The target is a putative quorum-sensing-regulated virulence factor from Bacteroidia, or possibly one domain of it. Its binding site is a helical stretch with adjoining loops, and the binder is an antibody Fv, numbered sequentially along each chain. All structures and outcomes described here are computed predictions, and no binding was measured.

Target sequence: MSKGRYDNDEMPFGKHRGTKMANVPAQYLKYIYDEGIVSIKRWNDVYWYIRDNMDAIEKELNEQKS

Starting design: VH: QVQLVQSGAEVKKPGSSVKVSCKASGGNLNNYALSWVRQAPGQGLEWMGGIVLFYEIINYAQKFQGRVTITADESSAYMELSSLRSEDTAVYYCATKPVSRPRFPFPYWGQGTLVTVSS VL: DIQMTQSPSTLSASVGDRVTITCRASQNINDLLAWYQQKPGKAPNLLIYKASSLYTGVPSRFSGSGSGTEFTLTISSLQPDDLATYYCQQARLLTTFGQGTKVEVK

This is the structural model for those sequences.
């Protein structure tokens, strides 16, 4: 089993707690990132997951607008 | 626009707890991020924590972690501060901003609730 | 936590003066800086968001500038109604306020 990481890890807090990170809605991930709820000092692993996947998150959000 | 009305002034002894309420009218708190901000006499504004009901997110300032509890439903929010000290004497405000505008500041404020802690 | 430091702590000026208040962040906050005005016994009022955008109903004599770690609130011509305490607030990492700047009339 790959430790591919954070895609298969569960969201550790909030509305989507327990959902695999890959399945957490893009709108939610963007919100917690933009609001500064996650950071280097708070929920660091979630913060880096979002930063590492920001291009895909924003692409999904832009597709939802159209 | 949402209007916020807070509970009345309170006088408390050291070591006790206080629970301040903030009732929203003209809006549903599911649409807002709500924060609690206090101001000691002659001092500045100090953010204590906030709740985003729709996303089920609660955050506390490090200084208050372990002493503050924030809760809410669609119409009202509450802040409970435990183990009160004289330094906790302050006006406590609730303030909201639309969830739809992340990283926006707080345009809507309650009138404030004076909490006095004295022996 | 991001610390916000305002200067000066108190400022005396005459009606008609140009007033400048500075706010510094302990780390980069991009343009995520707000300014509030507070009069005694009242809740704060939002003046400026995103460093330079005027909130609805705010007089045009108020302006904001800056990005990164250094920000400025300017009142181009001080009016009696502008006597208040002013607070900056960062919105990048949760919320932190500056300690305030009191503006008094000479």
């Amino acid at each position: 089993m790959s430790k591919g990481r954070y895609d298969n890890d569960e969201m550790p807090f909030g509305k989507h707690r327990g959902t695999k990170m890959a399945n957490v809605p893009a709108q939610y991930l963007k919100y917690i990132y933009d609001e500064g709820i996650v950071s280097i000092k708070r929920w660091n692993d979630v913060y880096w997951y979002i930063r590492d996947n920001m291009d895909a998150i924003e692409k999904e959000l832009n597709e939802q607008k159209s | 626009q949402v209007q916020l009305v807070q509970s009345g002034a309170e006088v408390k002894k050291p070591g006790s707890s206080v629970k301040v309420s903030c009732k929203a009218s003209g809006g549903n708190l599911n649409n807002y991020a709500l924060s609690w901000v206090r101001q000691a006499p002659g001092q500045g504004l100090e953010w204590m924590g906030g709740i985003v009901l729709f996303y089920e997110i609660i955050n506390y300032a490090q200084k208050f972690q372990g002493r503050v509890t924030i809760t809410a439903d669609e119409s009202s929010a509450y802040m409970e501060l435990s183990s009160l000290r004289s330094e906790d004497t302050a006006v406590y405000y609730c303030a909201t901003k639309p969830v739809s505008r992340p990283r926006f500041p707080f345009p809507y404020w309650g009138q404030g609730t004076l909490v006095t802690v004295s022996s | 936590d991001i610390q916000m430091t305002q200067s000066p702590s108190t400022l005396s000026a005459s009606v008609g003066d140009r007033v400048t208040i500075t706010c510094r962040a302990s780390q980069n906050i991009n343009d995520l800086l707000a300014w509030y005005q507070q009069k005694p016994g009242k809740a704060p009022n939002l003046l400026i968001y995103k460093a330079s955008s005027l909130y609805t109903g705010v007089p045009s004599r108020f302006s904001g500038s800056g990005s990164g770690t250094e920000f400025t609130l300017t009142i181009s011509s001080l009016q009696p109604d502008d006597l208040a305490t002013y607070y900056c607030q960062q919105a990048r990492l949760l919320t932190t306020f500056g300690q305030g700047t009191k503006v008094e009339v000479k």

In the starting model, heavy CDR-H2 lies against target K15, Y28, Y31 and I37. Heavy CDR-H3 meets target Y31, Y33, D34 and E35, with a salt bridge from heavy K97 to the last of these. Light CDR-L3 covers target G36, I37 and R42. Each mutant is compared with the current lead, which is initially the starting design.

## Light L93->R

The light L93->R variant is predicted to bind the target about as well as the current lead. The CDR-L3 leucine rests on target G36, whereas the longer arginine reaches target S39, and heavy R103 loses its hydrogen bond to the backbone of target Y33. The substitution is not kept.

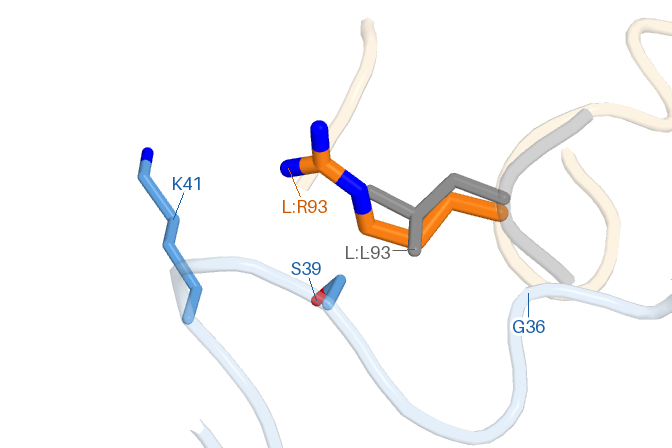
Light L93->R, with the old side chain in gray, the new one in orange, and target G36, S39 and K41 in blue. Here and below, any dashes link polar atoms that lie close in one sampled model; the description keeps to bonds found in a majority of the models.

## Light R92->K

Light R92->K merits a look because it does not move predicted binding. Both cationic side chains only graze target E35 and G36. Heavy P102 gains contact with target E35, while heavy R103 loses its bond to target Y33. The current lead stands.

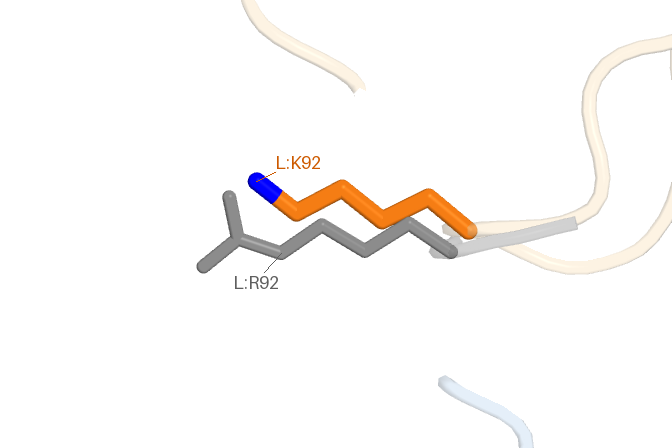
Light R92->K, with no target residue close enough to be drawn.

## Heavy N59->W

For the heavy N59->W mutant, predicted binding remains essentially unchanged. This CDR-H2 position trades a hydrogen bond to target R42 for packing against target I37. Light L94 loses its own contact with that isoleucine, and heavy R103 its bond to target Y33. Gains and losses may cancel, and the asparagine stays.

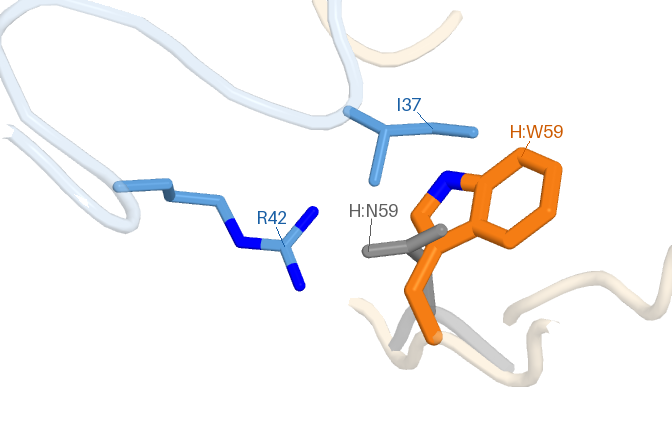
Heavy N59->W beside target I37 and R42.

## Heavy I57->R

Heavy I57->R is predicted to strongly disfavor complex formation. The CDR-H2 isoleucine sits among target Y28, Y31 and I37, whereas the mutant cannot be placed reliably on the target. A long, charged side chain is presumably costly to bury in this hydrophobic patch, and it is rejected.

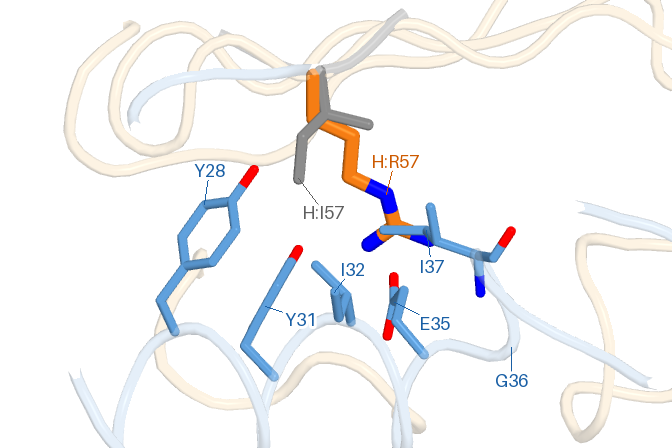
Heavy I57->R laid onto the earlier design's pose, with target residues including Y28, Y31 and I37.

## Heavy Y55->H

With heavy Y55->H on the binder, predicted binding is down against the current lead. The CDR-H2 tyrosine lies against target Y28 and Y31 while its backbone hydrogen-bonds to that of target K15. The mutant's pose is uncertain, but the smaller, more polar imidazole may cover the aromatic pair less well. Tyrosine is retained.

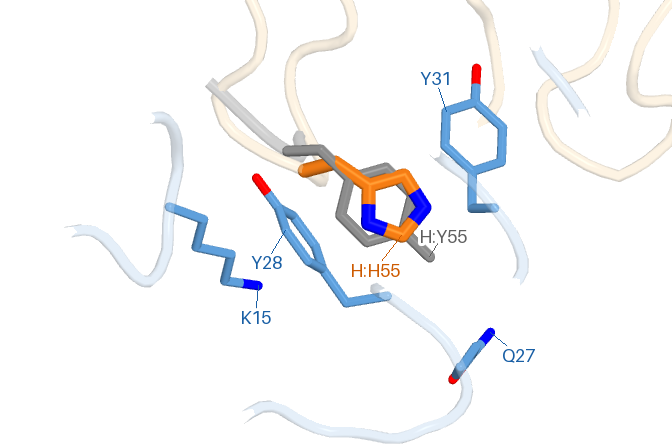
Heavy Y55->H with target K15, Q27, Y28 and Y31.

## Heavy Y55->N

The heavy Y55->N variant is expected to bind the target far worse. No dependable pose emerges, and the mutant is discarded. Asparagine has no ring to offer target Y28 and Y31, which may explain why it costs more than histidine.

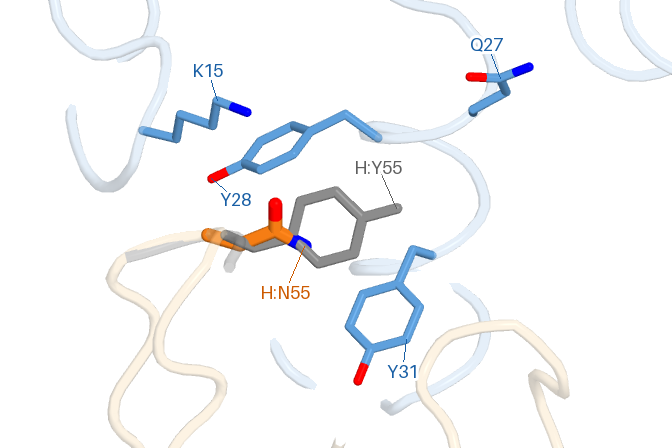
Heavy Y55->N near target K15, Q27, Y28 and Y31.

## Heavy R103->M

Heavy R103->M merits a look because it improves predicted binding. Methionine at this CDR-H3 position preserves the packing against target D34 and the main-chain hydrogen bond to target E35, but gives up the arginine's bonds to the backbone of target Y33 and D34. Elsewhere, the backbone of heavy Y60 gains a bond to target R42. The arginine's bonds may not have repaid the cost of stripping water from its charge. This mutant becomes the current lead.

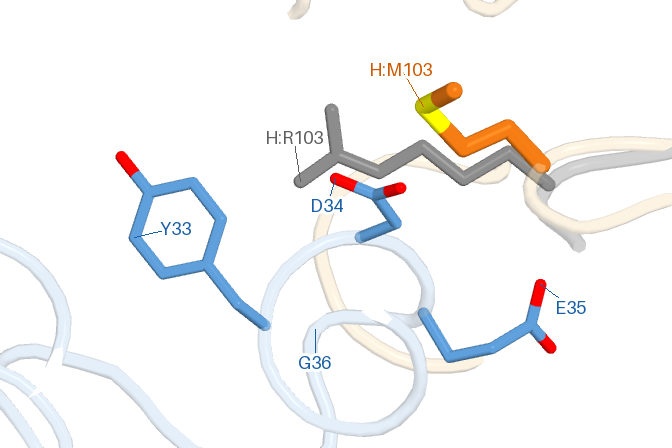
Heavy R103->M alongside target Y33, D34, E35 and G36.

## Heavy A33->I

For the heavy A33->I mutant, predicted binding deteriorates sharply. The CDR-H1 alanine scarcely reaches target Y31, whereas isoleucine packs against it. Light R92 and L93 gain contacts with target E35, light L93 also meets target I37, and heavy Y60 loses its bond to target R42. These contacts do not explain so large a decline, although crowding beside target Y31 is possible. Alanine stays.

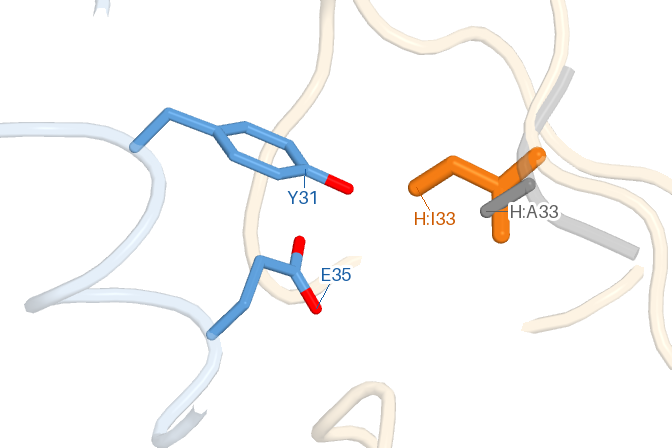
Heavy A33->I with target Y31 and E35.

## Heavy V52->F

Heavy V52->F is computed to strongly disfavor complex formation. The CDR-H2 valine contacts target Y31, and phenylalanine extends to target E35 and I37 as well. Heavy I57 shifts from target Y28 to F13, light L94 loses target I37, and the heavy Y55 backbone gains a bond to target Y28. The bulky ring seems to win its contacts by displacing its neighbours, and it is not kept.

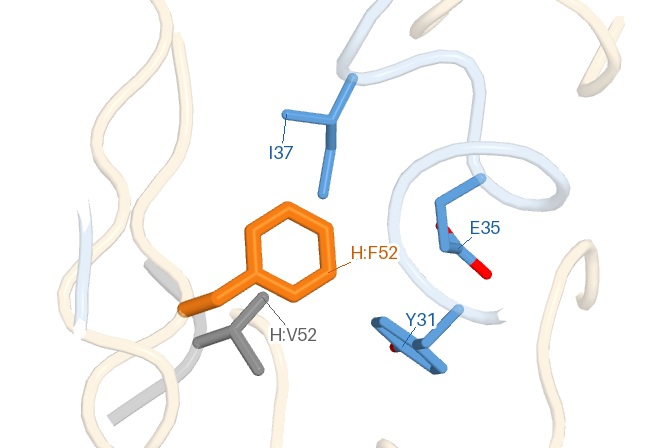
Heavy V52->F among target Y31, E35 and I37.

## Light R92->Q

With light R92->Q on the binder, predicted binding is up against the current lead. Where arginine only skims the surface, glutamine hydrogen-bonds to the backbone of target D34 and rests against target E35. That glutamate also gains hydrogen bonds with the light L93 backbone and packing from heavy P102. Since lysine makes no difference in the starting design, a shorter, neutral amide may be what lets CDR-L3 settle against the helix end. The substitution joins heavy R103->M in the current lead.

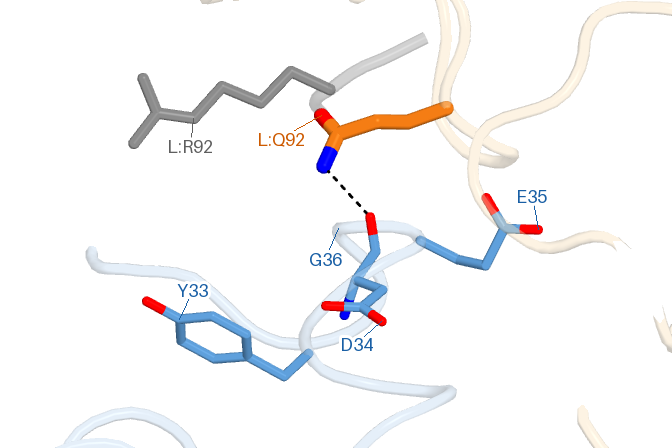
Light R92->Q, the old binder laid onto the new pose, with target Y33, D34, E35 and G36.

## Light L93->V

The light L93->V variant is predicted to bind the target worse. Leucine now packs against target E35 and I37 and bonds to the glutamate through its backbone, whereas valine touches only target S39. Light Q92 loses its hold on target D34 and E35, and heavy P102 leaves target Y31, although heavy N59 gains a bond to target R42. The shorter, beta-branched residue probably unseats the loop, and leucine is retained.

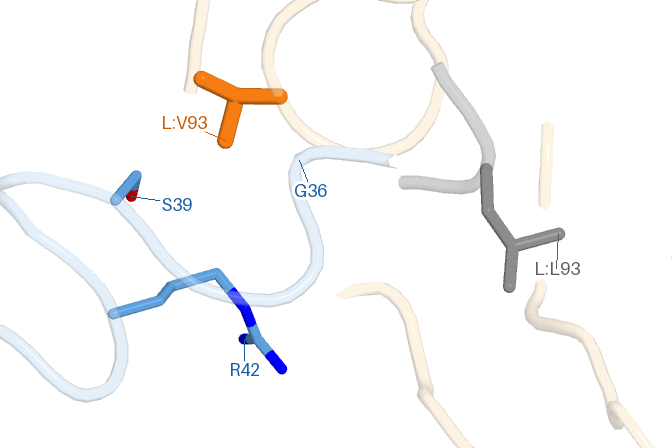
Light L93->V, the old binder laid onto the new pose, with target G36, S39 and R42.

## Heavy V52->P

Heavy V52->P merits a look because it severely impairs predicted binding. Valine lies against target Y31, but the mutant has no trustworthy pose. Proline restricts the backbone and removes an amide hydrogen, so it may distort CDR-H2. It is rejected.

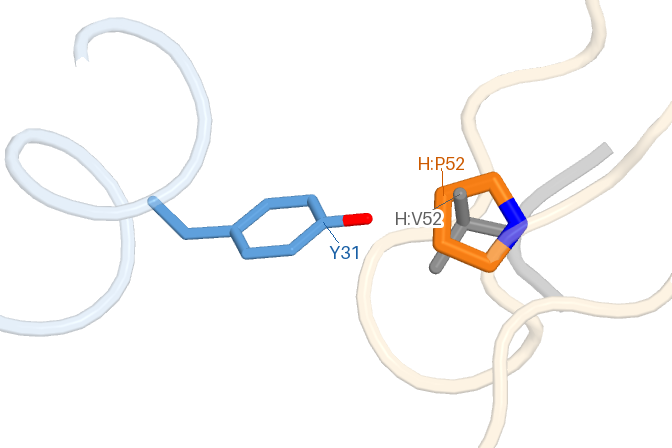
Heavy V52->P beside target Y31.

## Heavy Y55->R

For the heavy Y55->R mutant, modelled binding deteriorates greatly. Its placement is too uncertain to assign contacts, but a flexible cation appears to be a poor replacement for the ring that meets target Y28 and Y31. The current lead is unchanged.

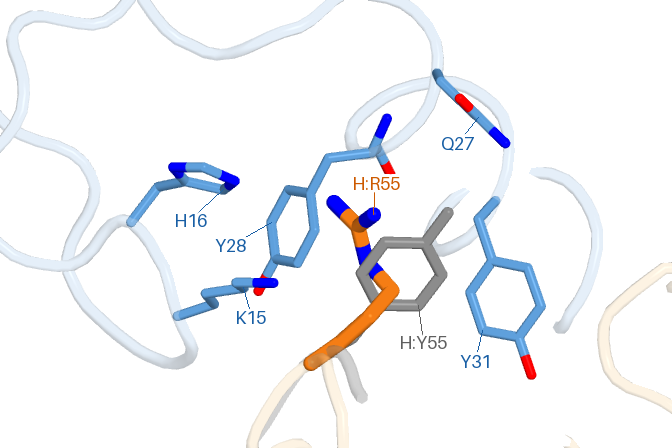
Heavy Y55->R laid onto the earlier design's pose, with target residues including K15, Y28 and Y31.

## Heavy Y55->N revisited

Heavy Y55->N is again predicted to strongly disfavor complex formation. The pose remains unresolved, and the substitutions adopted in the meantime apparently cannot make up for the missing aromatic packing. Tyrosine stays.

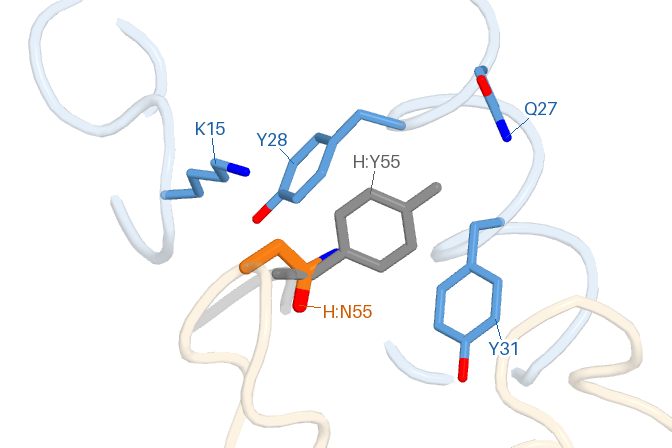
Heavy Y55->N laid onto the earlier design's pose, with target K15, Q27, Y28 and Y31.

## Light N30->G

With light N30->G on the binder, predicted binding is level with the current lead. Neither residue at this CDR-L1 position makes a steady contact with the target, which plausibly explains the tolerance. Heavy I57 loses contact with target Y31 at no evident cost. The substitution is not carried forward.

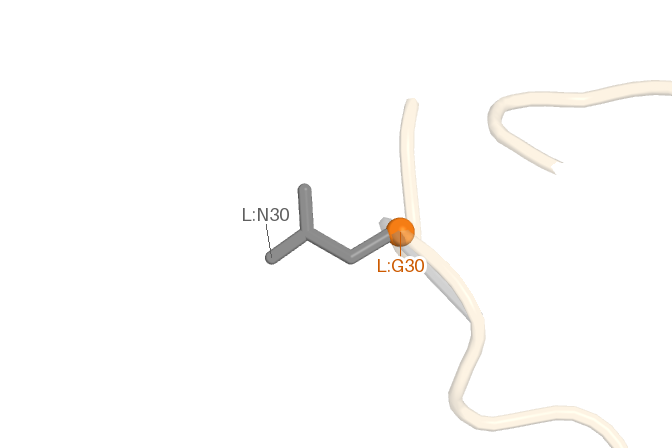
Light N30->G, with no target residue near enough to be drawn.

## Light L93->R revisited

The light L93->R variant is now expected to bind the target worse. Arginine touches target G36 in place of the leucine's contacts with target E35 and I37, and light Q92 detaches from target D34 and E35. Heavy V99 loses target Y31, while heavy E56 and N59 pick up target G14 and I37, respectively. The same substitution is neutral in the starting design, probably because CDR-L3 there has no hydrogen-bond network to lose. Leucine is kept.

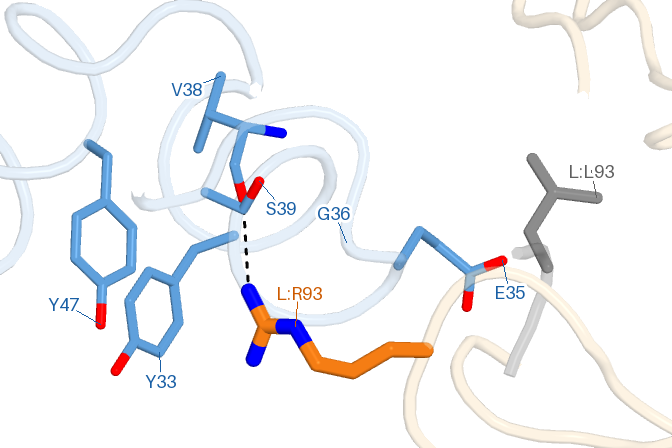
Light L93->R, the old binder laid onto the new pose, with target residues including E35, G36 and S39.

## Heavy V99->M

Heavy V99->M merits a look because it improves modelled binding. Both side chains at this CDR-H3 position rest on target Y31. Heavy I57 exchanges target Y31 for F13, and light L94 loses a backbone bond with target E35. The contacts offer no clear explanation, though the longer, flexible methionine may fit the ring more closely. The substitution is adopted.

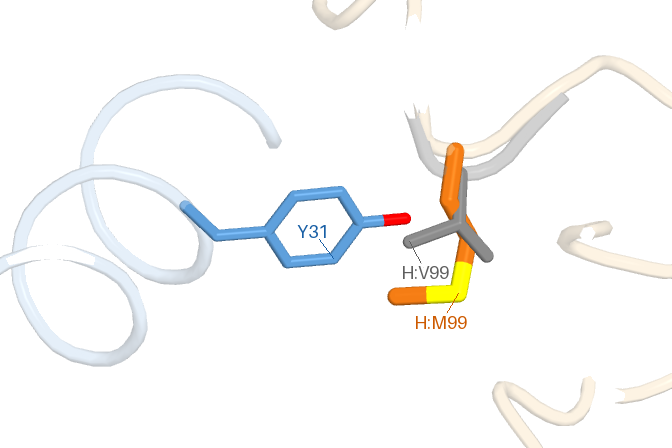
Heavy V99->M beside target Y31.

## The resulting design

The best design overall carries heavy R103->M + light R92->Q + heavy V99->M. It is predicted to bind far better than the starting design, and its interface is modelled with confidence.

Final design: VH: QVQLVQSGAEVKKPGSSVKVSCKASGGNLNNYALSWVRQAPGQGLEWMGGIVLFYEIINYAQKFQGRVTITADESSAYMELSSLRSEDTAVYYCATKPMSRPMFPFPYWGQGTLVTVSS VL: DIQMTQSPSTLSASVGDRVTITCRASQNINDLLAWYQQKPGKAPNLLIYKASSLYTGVPSRFSGSGSGTEFTLTISSLQPDDLATYYCQQAQLLTTFGQGTKVEVK

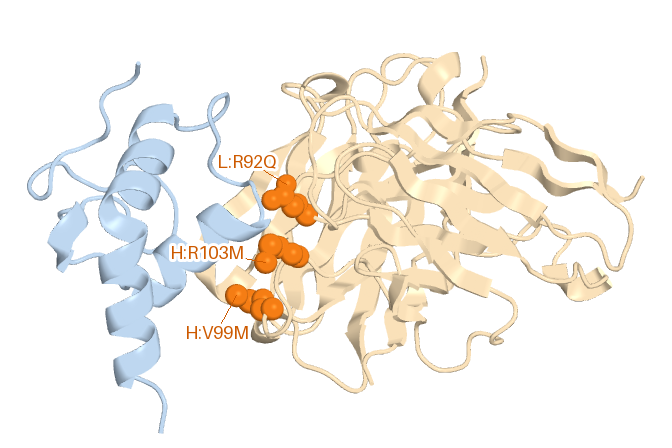
The whole final complex, with the target in pale blue, the binder in pale orange, and the side chains that differ from the start as orange spheres.

The predictions favor a binder that covers target Y28, Y31 and I37 with well-fitted, largely nonpolar side chains: tyrosine at heavy 55, isoleucine at heavy 57 and methionine at heavy 99, with a compact valine at heavy 52 and a small alanine at heavy 33. Beside this patch, the backbones of heavy F54 and Y55 hold target K15.

At the acidic helix end, target D34 and E35, the models retain the heavy K97 salt bridge but prefer neutral residues to the nearby arginines, with methionine at heavy 103 and glutamine at light 92. Leucine at light 93 appears to support the hydrogen bonds there, while light L94 covers target I37 and R42. The predictions argue against arginine in the hydrophobic patch, loss of the heavy 55 tyrosine, added bulk at heavy 33 or 52, proline at heavy 52, and valine or arginine at light 93 once CDR-L3 is seated against the helix.